# Shaping a minibinder for a bacterial nucleoid-associated protein

The target is the bacterial nucleoid-associated protein A2Y83_04975, or possibly one domain of it. Its binding site spans helices and loops, where methionines, leucines and aromatic residues lie among positively charged side chains.

Target sequence: MFNKLKQFKDMRDQAKQMQNALSKETAEGTGAWGKVKVTMDGNMEIIKLEIADEMMANKEKLADGIKDAHKDAMKRIQKIMAKKMQEMGGFGNFPWLS

The starting binder, with 81 residues in three helices: NIVEFMKEVVEEVKKEGPPSPETIEIVKDLISFFEFMLFVMGIMVSTSKSPDEKKKIEKLIKEFEKSRDELEKLLEELEKQ

Backbone model:
Amino acid sequence: MFNKLKQFKDMRDQAKQMQNALSKETAEGTGAWGKVKVTMDGNMEIIKLEIADEMMANKEKLADGIKDAHKDAMKRIQKIMAKKMQEMGGFGNFPWLS
Amino acid sequence: NIVEFMKEVVEEVKKEGPPSPETIEIVKDLISFFEFMLFVMGIMVSTSKSPDEKKKIEKLIKEFEKSRDELEKLLEELEKQ
Repeated sequence: MFNKLKQFKDMRDQAKQMQNALSKETAEGTGAWGKVKVTMDGNMEIIKLEIADEMMANKEKLADGIKDAHKDAMKRIQKIMAKKMQEMGGFGNFPWLS
Repeated sequence: NIVEFMKEVVEEVKKEGPPSPETIEIVKDLISFFEFMLFVMGIMVSTSKSPDEKKKIEKLIKEFEKSRDELEKLLEELEKQ
């Protein structure tokens, strides 16, 4: 007889597999004409921040550059995650969704 | 239908009696997954150029919200025991 804990575990394992695949995607955004770079992953986490030395001279310009780089990275990672989801077959790979 | 499936699974978990720590963790993991997928589906709606695709995804969003709500309700009940 099929037990319900196995059913839950299978559902959770398939969910983790999908989330893990999407979360591995990364994208780089830039600001301040390339002098600030932000890299984000599919968990929407900043995993790298690069700041050119000359940006340290002006706090407001640095802050604006970081905001711009983050916004650019957000836009890019979102598009990549949507594309990856479709490459993985969308929701059709989960029998419990259909 | 995911909503009907989730209701059945929730009822099976409730019949088991006092929940194991593993069962509680699985419920938490699934809530996290549904929240993550709601975020992804929001992106898909905002980037879609197809009105038919948007409608299908929006319907799925509603079903995921209901399923997430059922799991949250289950978690609250399990943690009271």

All structures and binding outcomes described here are computed, and none is measured in an experiment. Each candidate adds one or two mutations to the running best, which is at first the starting binder.

## Candidate 1

Binder Phe5, in helix 1, touches target Gln7 and Met11, while binder Ile26, in helix 2, meets target Phe8, Lys9 and Arg12. What does F5E/I26V do?

The pair is predicted to be harmless, but is not kept. Glu5 only grazes target Trp96, and Val26 loses target Lys9. New contacts made by binder Phe36 and Met37 may offset these losses.

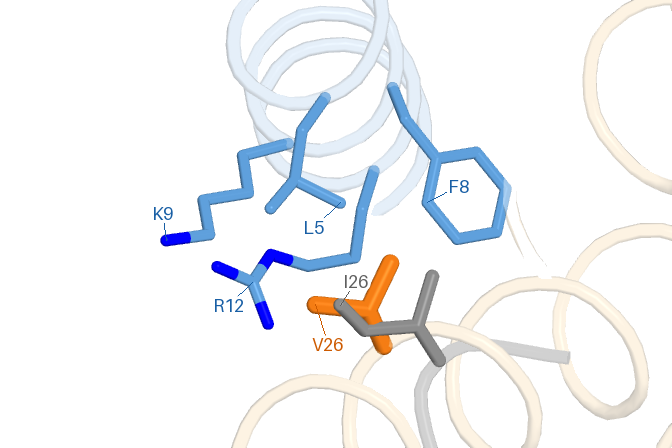
I26V is shown with the old side chain gray, the new one orange, and target Leu5, Phe8, Lys9 and Arg12 blue. Dashes in these pictures mark polar contacts in a single prediction; the text counts only contacts that most of the models share.

## Candidate 2

In helix 2, binder Phe39 rests against target Met44 and Met81. Does adding a hydroxyl through F39Y matter?

Predicted binding is about the same, so Phe39 stays. Tyrosine keeps target Met44 but not Met81, suggesting that the ring can spare the latter contact.

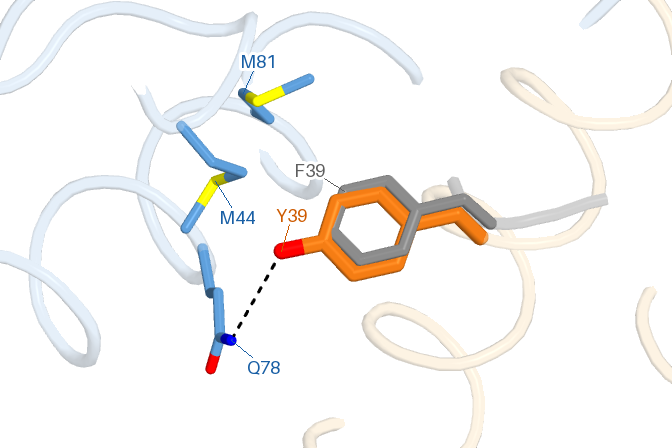
F39Y is shown with target Met44, Gln78 and Met81.

## Candidate 3

Binder Val40, in helix 2, only brushes target Leu22 and Met81. How does the smaller side chain of V40A fare?

This candidate is a better predicted binder and becomes the running best. Ala40 sits against target Phe91, and binder Glu8 gains contact with target Lys4. Removing valine's branches probably lets the target's aromatic ring settle close to the helix.

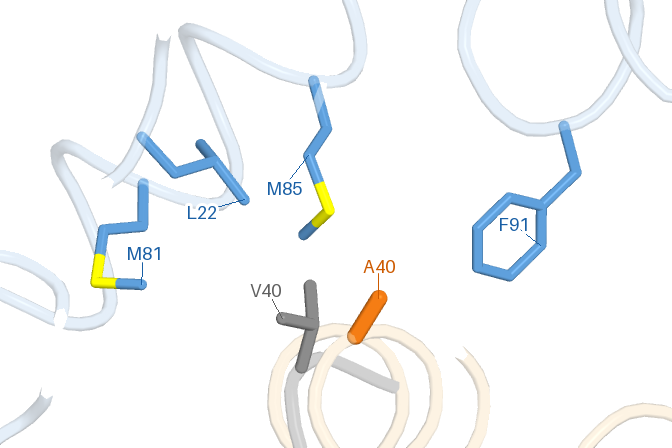
V40A appears among target Leu22, Met81, Met85 and Phe91.

## Candidate 4

Binder Met6, in helix 1, now has no consistent contact with the target. What comes of M6F?

The mutation is predicted to be tolerated, with no gain, and is set aside. Phe6 reaches target Phe8 and Met11, and binder Ile2 meets target Trp96. Extra contacts evidently need not improve a prediction.

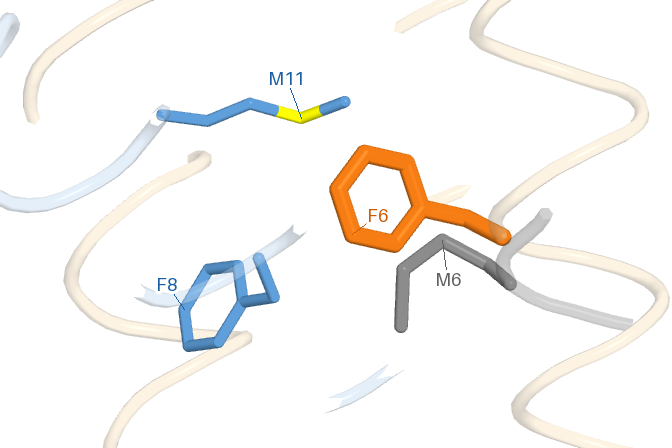
M6F is drawn with target Phe8 and Met11.

## Candidate 5

Binder Phe5 now touches target Lys4, Phe8 and Met11. In helix 2, binder Asp29 lies against target Phe8 and forms a salt bridge with target Arg12. What follows from F5H/D29Q?

The pair is predicted to weaken binding and is dropped. The binder shifts, with His5 on target Met11 and Trp96 and Gln29 hydrogen-bonded to target Arg12. Binder Glu8 also loses its salt bridge to target Lys4. Losing charge pairing may contribute, but neither mutation can be blamed alone.

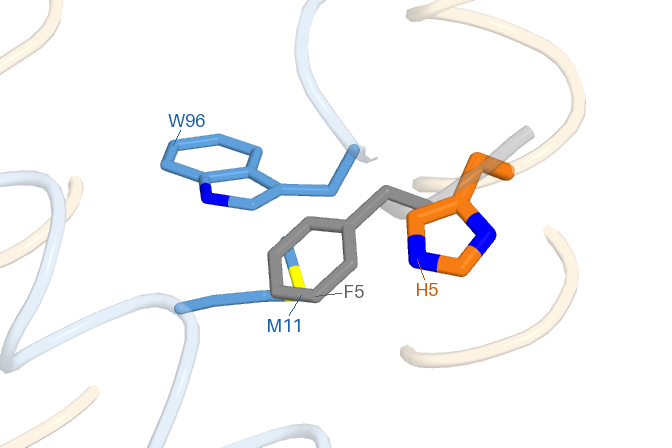
F5H is shown with target Met11 and Trp96, the old binder overlaid on the new pose.

## Candidate 6

Binder Ala40 sits against target Phe91. What happens when A40S gives it a hydroxyl?

The change is predicted to be harmful, so alanine stays. Ser40 loses target Phe91 and scarcely reaches target Met18 and Met85. Taken with the valine result, this suggests that the position needs to be both small and nonpolar.

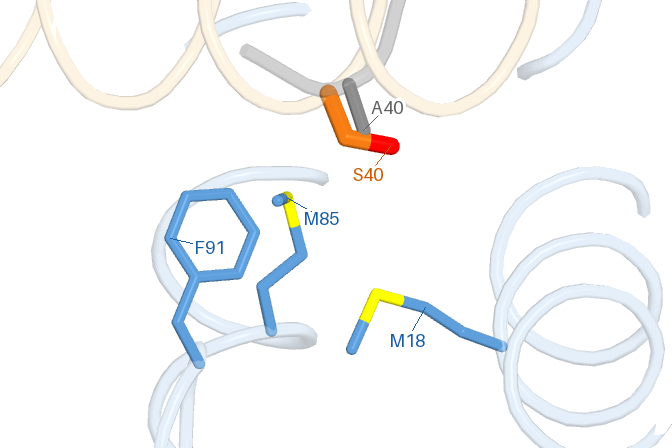
A40S appears with target Met18, Met85 and Phe91.

## Candidate 7

Binder Glu12, in helix 1, contacts target Met1. How does removing its charge with E12M turn out?

The result is a poorer predicted binder, which is discarded. Met12 touches target Met1 and Lys4, while binder Ile2 trades target Met11 for Trp96. An acidic residue may suit the target's lysine-rich first helix better than a hydrophobic one.

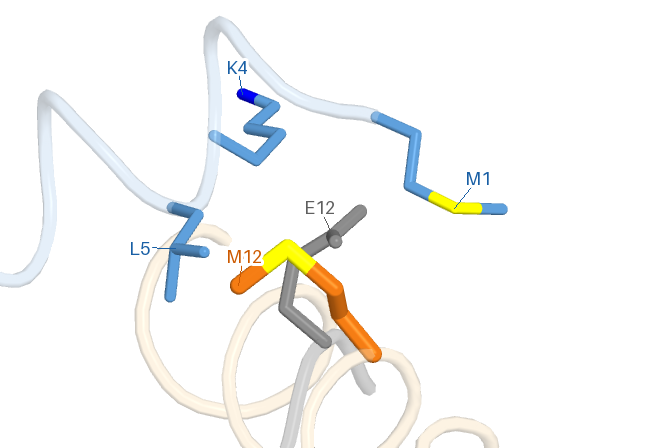
E12M is shown with target Met1, Lys4 and Leu5, the old binder overlaid on the new pose.

## Candidate 8

Binder Asp29 pairs with target Arg12 and touches target Phe8. What does the large ring of D29W do here?

It is predicted to be damaging, and Asp29 is retained. Trp29 spreads across target Leu5, Phe8, Lys9 and Arg12, but the salt bridge disappears and binder Phe36 loses target Leu22. The added bulk may disturb how the rest of helix 2 sits.

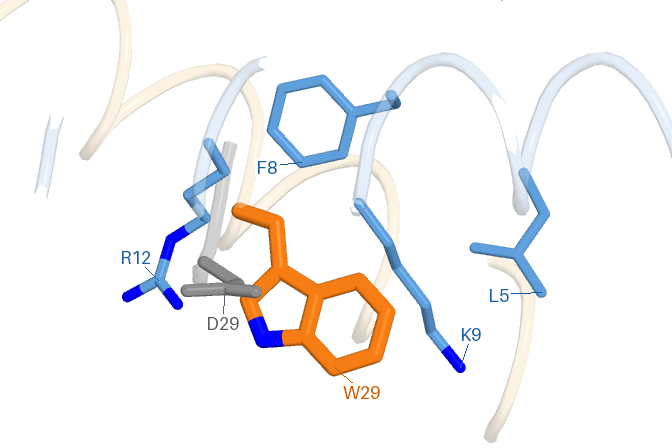
D29W is drawn with target Leu5, Phe8, Lys9 and Arg12.

## Candidate 9

The ring of binder Phe5 meets target Lys4, Phe8 and Met11. How does the aliphatic replacement F5I compare?

Predicted binding hardly changes, and the running best stands. Ile5 touches target Lys4, Gln7 and Met11, while binder Ile2 gains a backbone hydrogen bond with target Trp96. An aromatic ring seems optional at position 5.

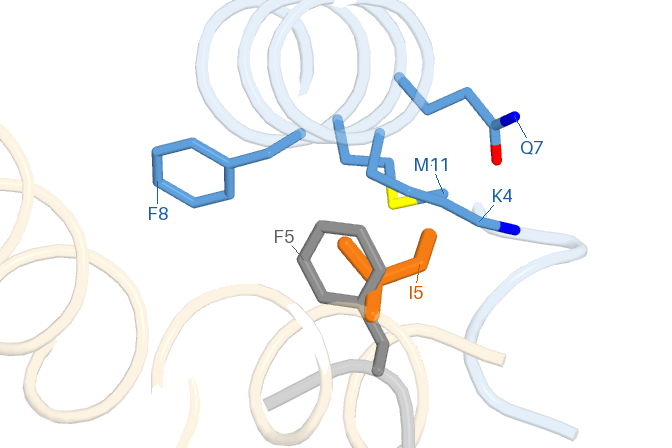
F5I appears with target Lys4, Gln7, Phe8 and Met11.

## Candidate 10

The binder's own Met44, in helix 2, touches target Ala82, Met85 and Phe91, whereas binder Lys56, in helix 3, has no lasting target contact. What is the effect of M44Y/K56R?

The pair is predicted to strengthen binding, and both mutations are carried forward. Tyr44 lies against target Met85, Gln86, Gly90 and Phe91, while Arg56 finds no regular partner. Binder Met37 and Ile57 also gain target Phe91, and binder Leu60 gains target Leu97. Closer packing around the target's C-terminal loop is a plausible cause, although neither mutation is tested alone.

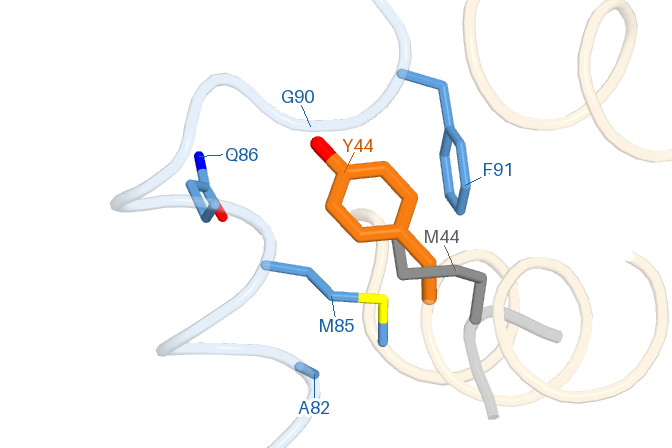
M44Y is shown with target Ala82, Met85, Gln86, Gly90 and Phe91.

## Candidate 11

Binder Phe64, in helix 3, leans on target Leu97. Does F64Y make a difference?

This mutation is predicted to be harmful and is left behind. Tyr64 still touches target Leu97, but binder Phe5 loses target Gln7 and binder Tyr44 loses target Gly90. The local contact does not explain the result, though a hydroxyl may be costly in nonpolar surroundings.

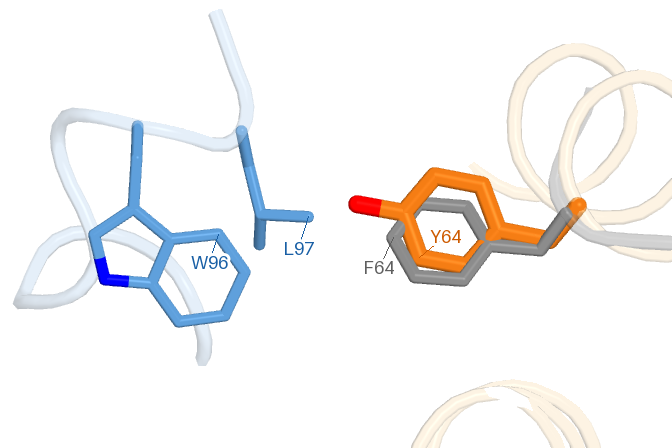
F64Y is drawn with target Trp96 and Leu97.

## Candidate 12

Binder Asp29 engages target Phe8 and Arg12, and binder Ile57, in helix 3, touches target Phe91. Where does D29T/I57W lead?

The candidate is predicted to bind about as well as the running best, which stays. Thr29 touches both partners without a salt bridge, and Trp57 reaches target Leu97 as well as Phe91. Either the salt bridge is dispensable or the added packing makes up for it.

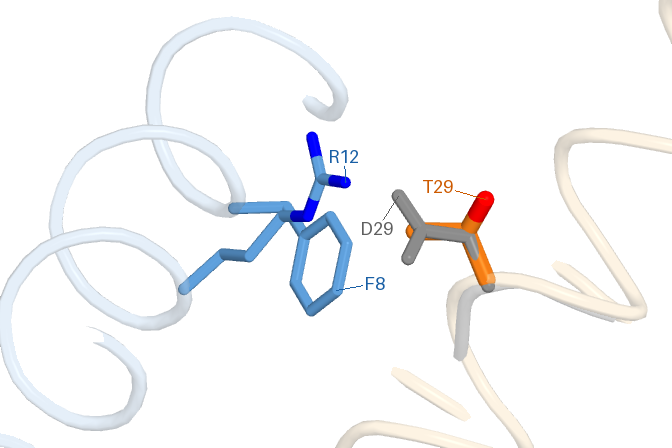
D29T appears with target Phe8 and Arg12.

## Candidate 13

Midway along helix 2, binder Phe36 covers target Ala15, Met18, Gln19 and Leu22, while binder Asp29 still meets target Phe8 and Arg12. What happens when D29S/F36V shrinks both?

This is a far poorer predicted binder, and it is rejected. Val36 misses target Met18 and Leu22, Ser29 keeps only target Phe8, and binder Tyr44 loses target Gln86 and Gly90. Giving up central hydrophobic packing together with the salt bridge probably explains the large drop, though their shares cannot be separated.

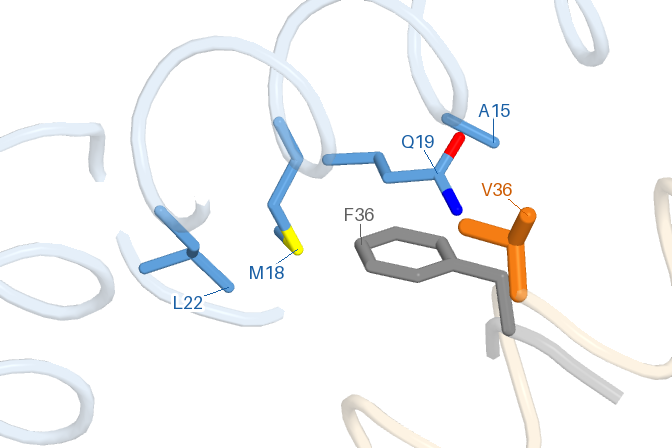
F36V is shown with target Ala15, Met18, Gln19 and Leu22.

## Candidate 14

Binder Met41, in helix 2, contacts target Phe91. How does the interface respond to the positive charge of M41K?

The mutation is predicted to be harmless, though it is not adopted. Lys41 hydrogen-bonds to the backbone of target Leu97 and Ser98, while binder positions 37, 40 and 41 all lose target Phe91. The polar gains may balance the lost packing.

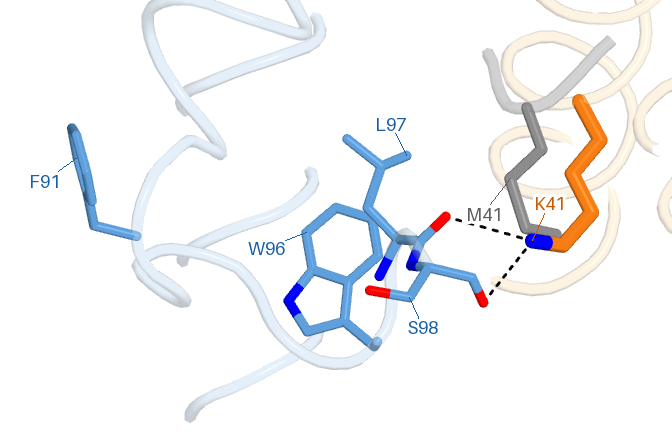
M41K is drawn with target Phe91, Trp96, Leu97 and Ser98.

## Candidate 15

Near the end of helix 2, binder Thr47 touches target Ala82. What does T47H bring?

It is predicted to be advantageous and joins the running best. His47 spans target Gln78, Lys79 and Ala82, and binder Arg56 now hydrogen-bonds to the backbone of target Phe91. The ring probably covers a stretch of target helix that the shorter threonine reaches less readily.

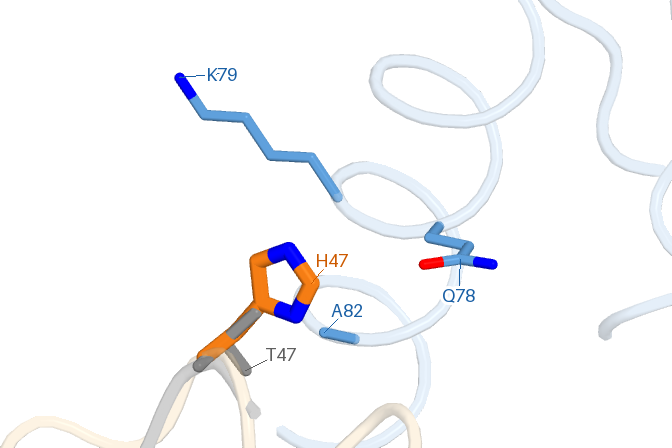
T47H appears with target Gln78, Lys79 and Ala82.

## Candidate 16

In helix 1, binder Ile2 only skims target Met11 and Trp96, and binder Met6 has no stable target contact. What results from I2V/M6F?

Predicted binding is essentially unchanged, so neither is kept. Val2 rests on both target residues and forms a backbone hydrogen bond with Trp96, while Phe6 stays unengaged. Binder Glu12 gains a salt bridge to target Lys4. These additions may be too peripheral to matter.

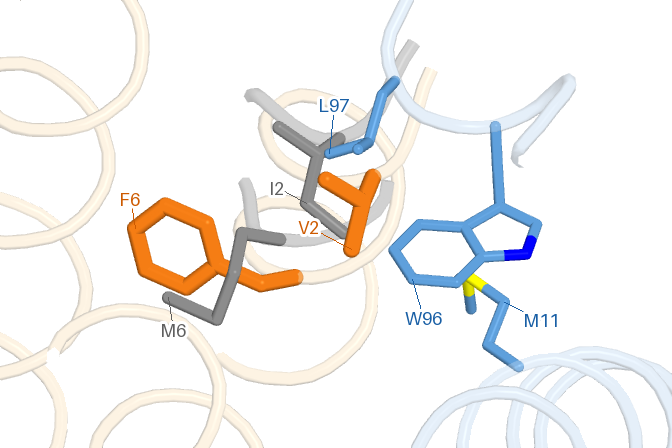
I2V/M6F is shown with target Met11, Trp96 and Leu97.

## Candidate 17

Binder Phe33, in helix 2, sits among target Phe8, Met11, Arg12, Ala15 and Trp96. How does the larger ring of F33W fare?

Tryptophan is predicted to weaken binding, so Phe33 remains. Trp33 keeps the same neighbours and hydrogen-bonds to the backbone of target Met11. However, binder Phe36 loses target Leu22, and binder Arg56 loses its bond to target Phe91. Making room for the ring may loosen the fit elsewhere.

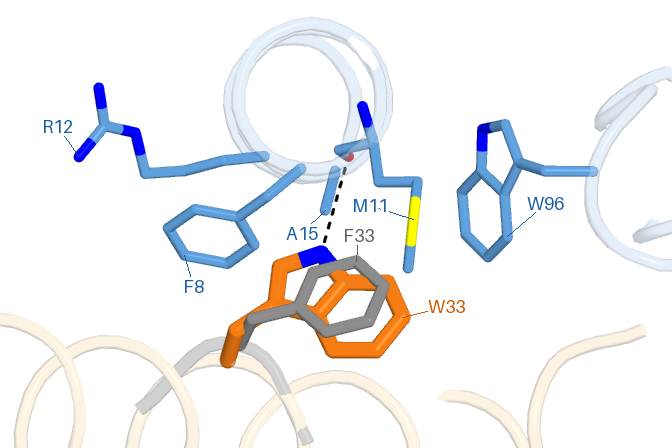
F33W is drawn with target Phe8, Met11, Arg12, Ala15 and Trp96.

## Candidate 18

Binder Ile2 makes only glancing contact with target Met11 and Trp96. What does I2V do by itself?

It is predicted to be tolerated without benefit, and the running best is unchanged. Val2 again meets both residues and bonds to the backbone of target Trp96, which suggests that these contacts add little.

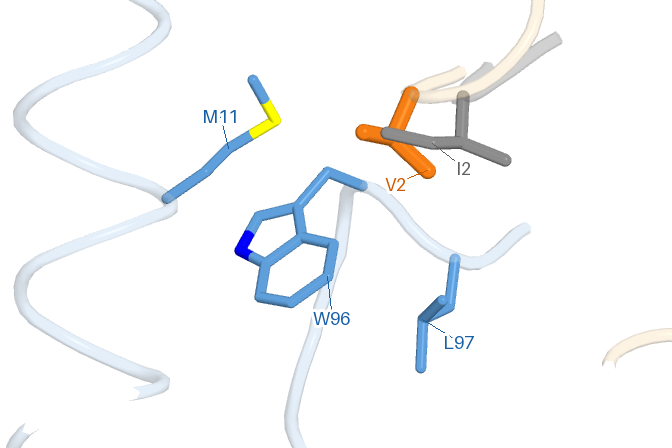
I2V appears with target Met11, Trp96 and Leu97.

## Candidate 19

Binder Ser32, in helix 2, has no persistent target contact, and binder Ile2 still just brushes target Met11 and Trp96. Does I2V/S32E alter the picture?

The pair is predicted to be neutral and is not retained. Val2 touches target Met11, while Glu32 finds no partner, probably leaving its charge with little influence.

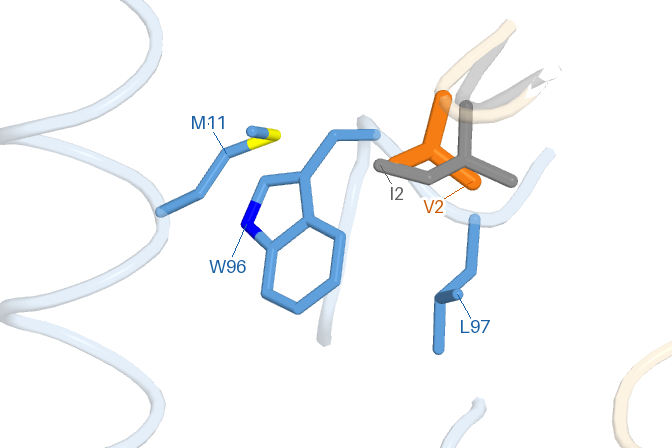
I2V is shown alongside target Met11, Trp96 and Leu97.

## The resulting design and its interface

The overall best is candidate 15, which carries V40A/M44Y/T47H/K56R. It is a far better predicted binder than the starting design, and its interface is modelled with confidence.

Its sequence: NIVEFMKEVVEEVKKEGPPSPETIEIVKDLISFFEFMLFAMGIYVSHSKSPDEKKRIEKLIKEFEKSRDELEKLLEELEKQ

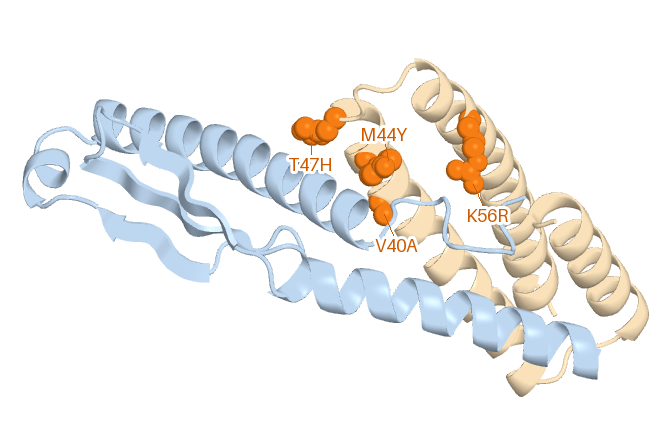
The final complex shows the target in pale blue and the binder in pale orange, with the side chains of V40A/M44Y/T47H/K56R as orange spheres.

The predictions favor a largely hydrophobic face on binder helix 2. Phenylalanine suits binder position 33, between the target's first helix and its Trp96, and apparently position 36, against target Met18 and Leu22. Binder position 40 does best small and nonpolar, beside target Phe91. Farther along, larger rings are favored: binder His47 against target Gln78, Lys79 and Ala82, and binder Tyr44, introduced together with Arg56, against target Met85 and Phe91.

On the flanks, the predictions favor keeping binder Phe64 on target Leu97 and the acidic binder residues Glu12 and Asp29 near the target's basic first helix, although the salt bridge to target Arg12 may be replaceable. Binder positions 2, 5, 6, 39 and 41 accept some variation without gain.

The predictions argue against valine or serine at binder position 40, tryptophan at 29 or 33, methionine at 12, tyrosine at 64, the pair F5H/D29Q and, above all, shrinking positions 29 and 36 together.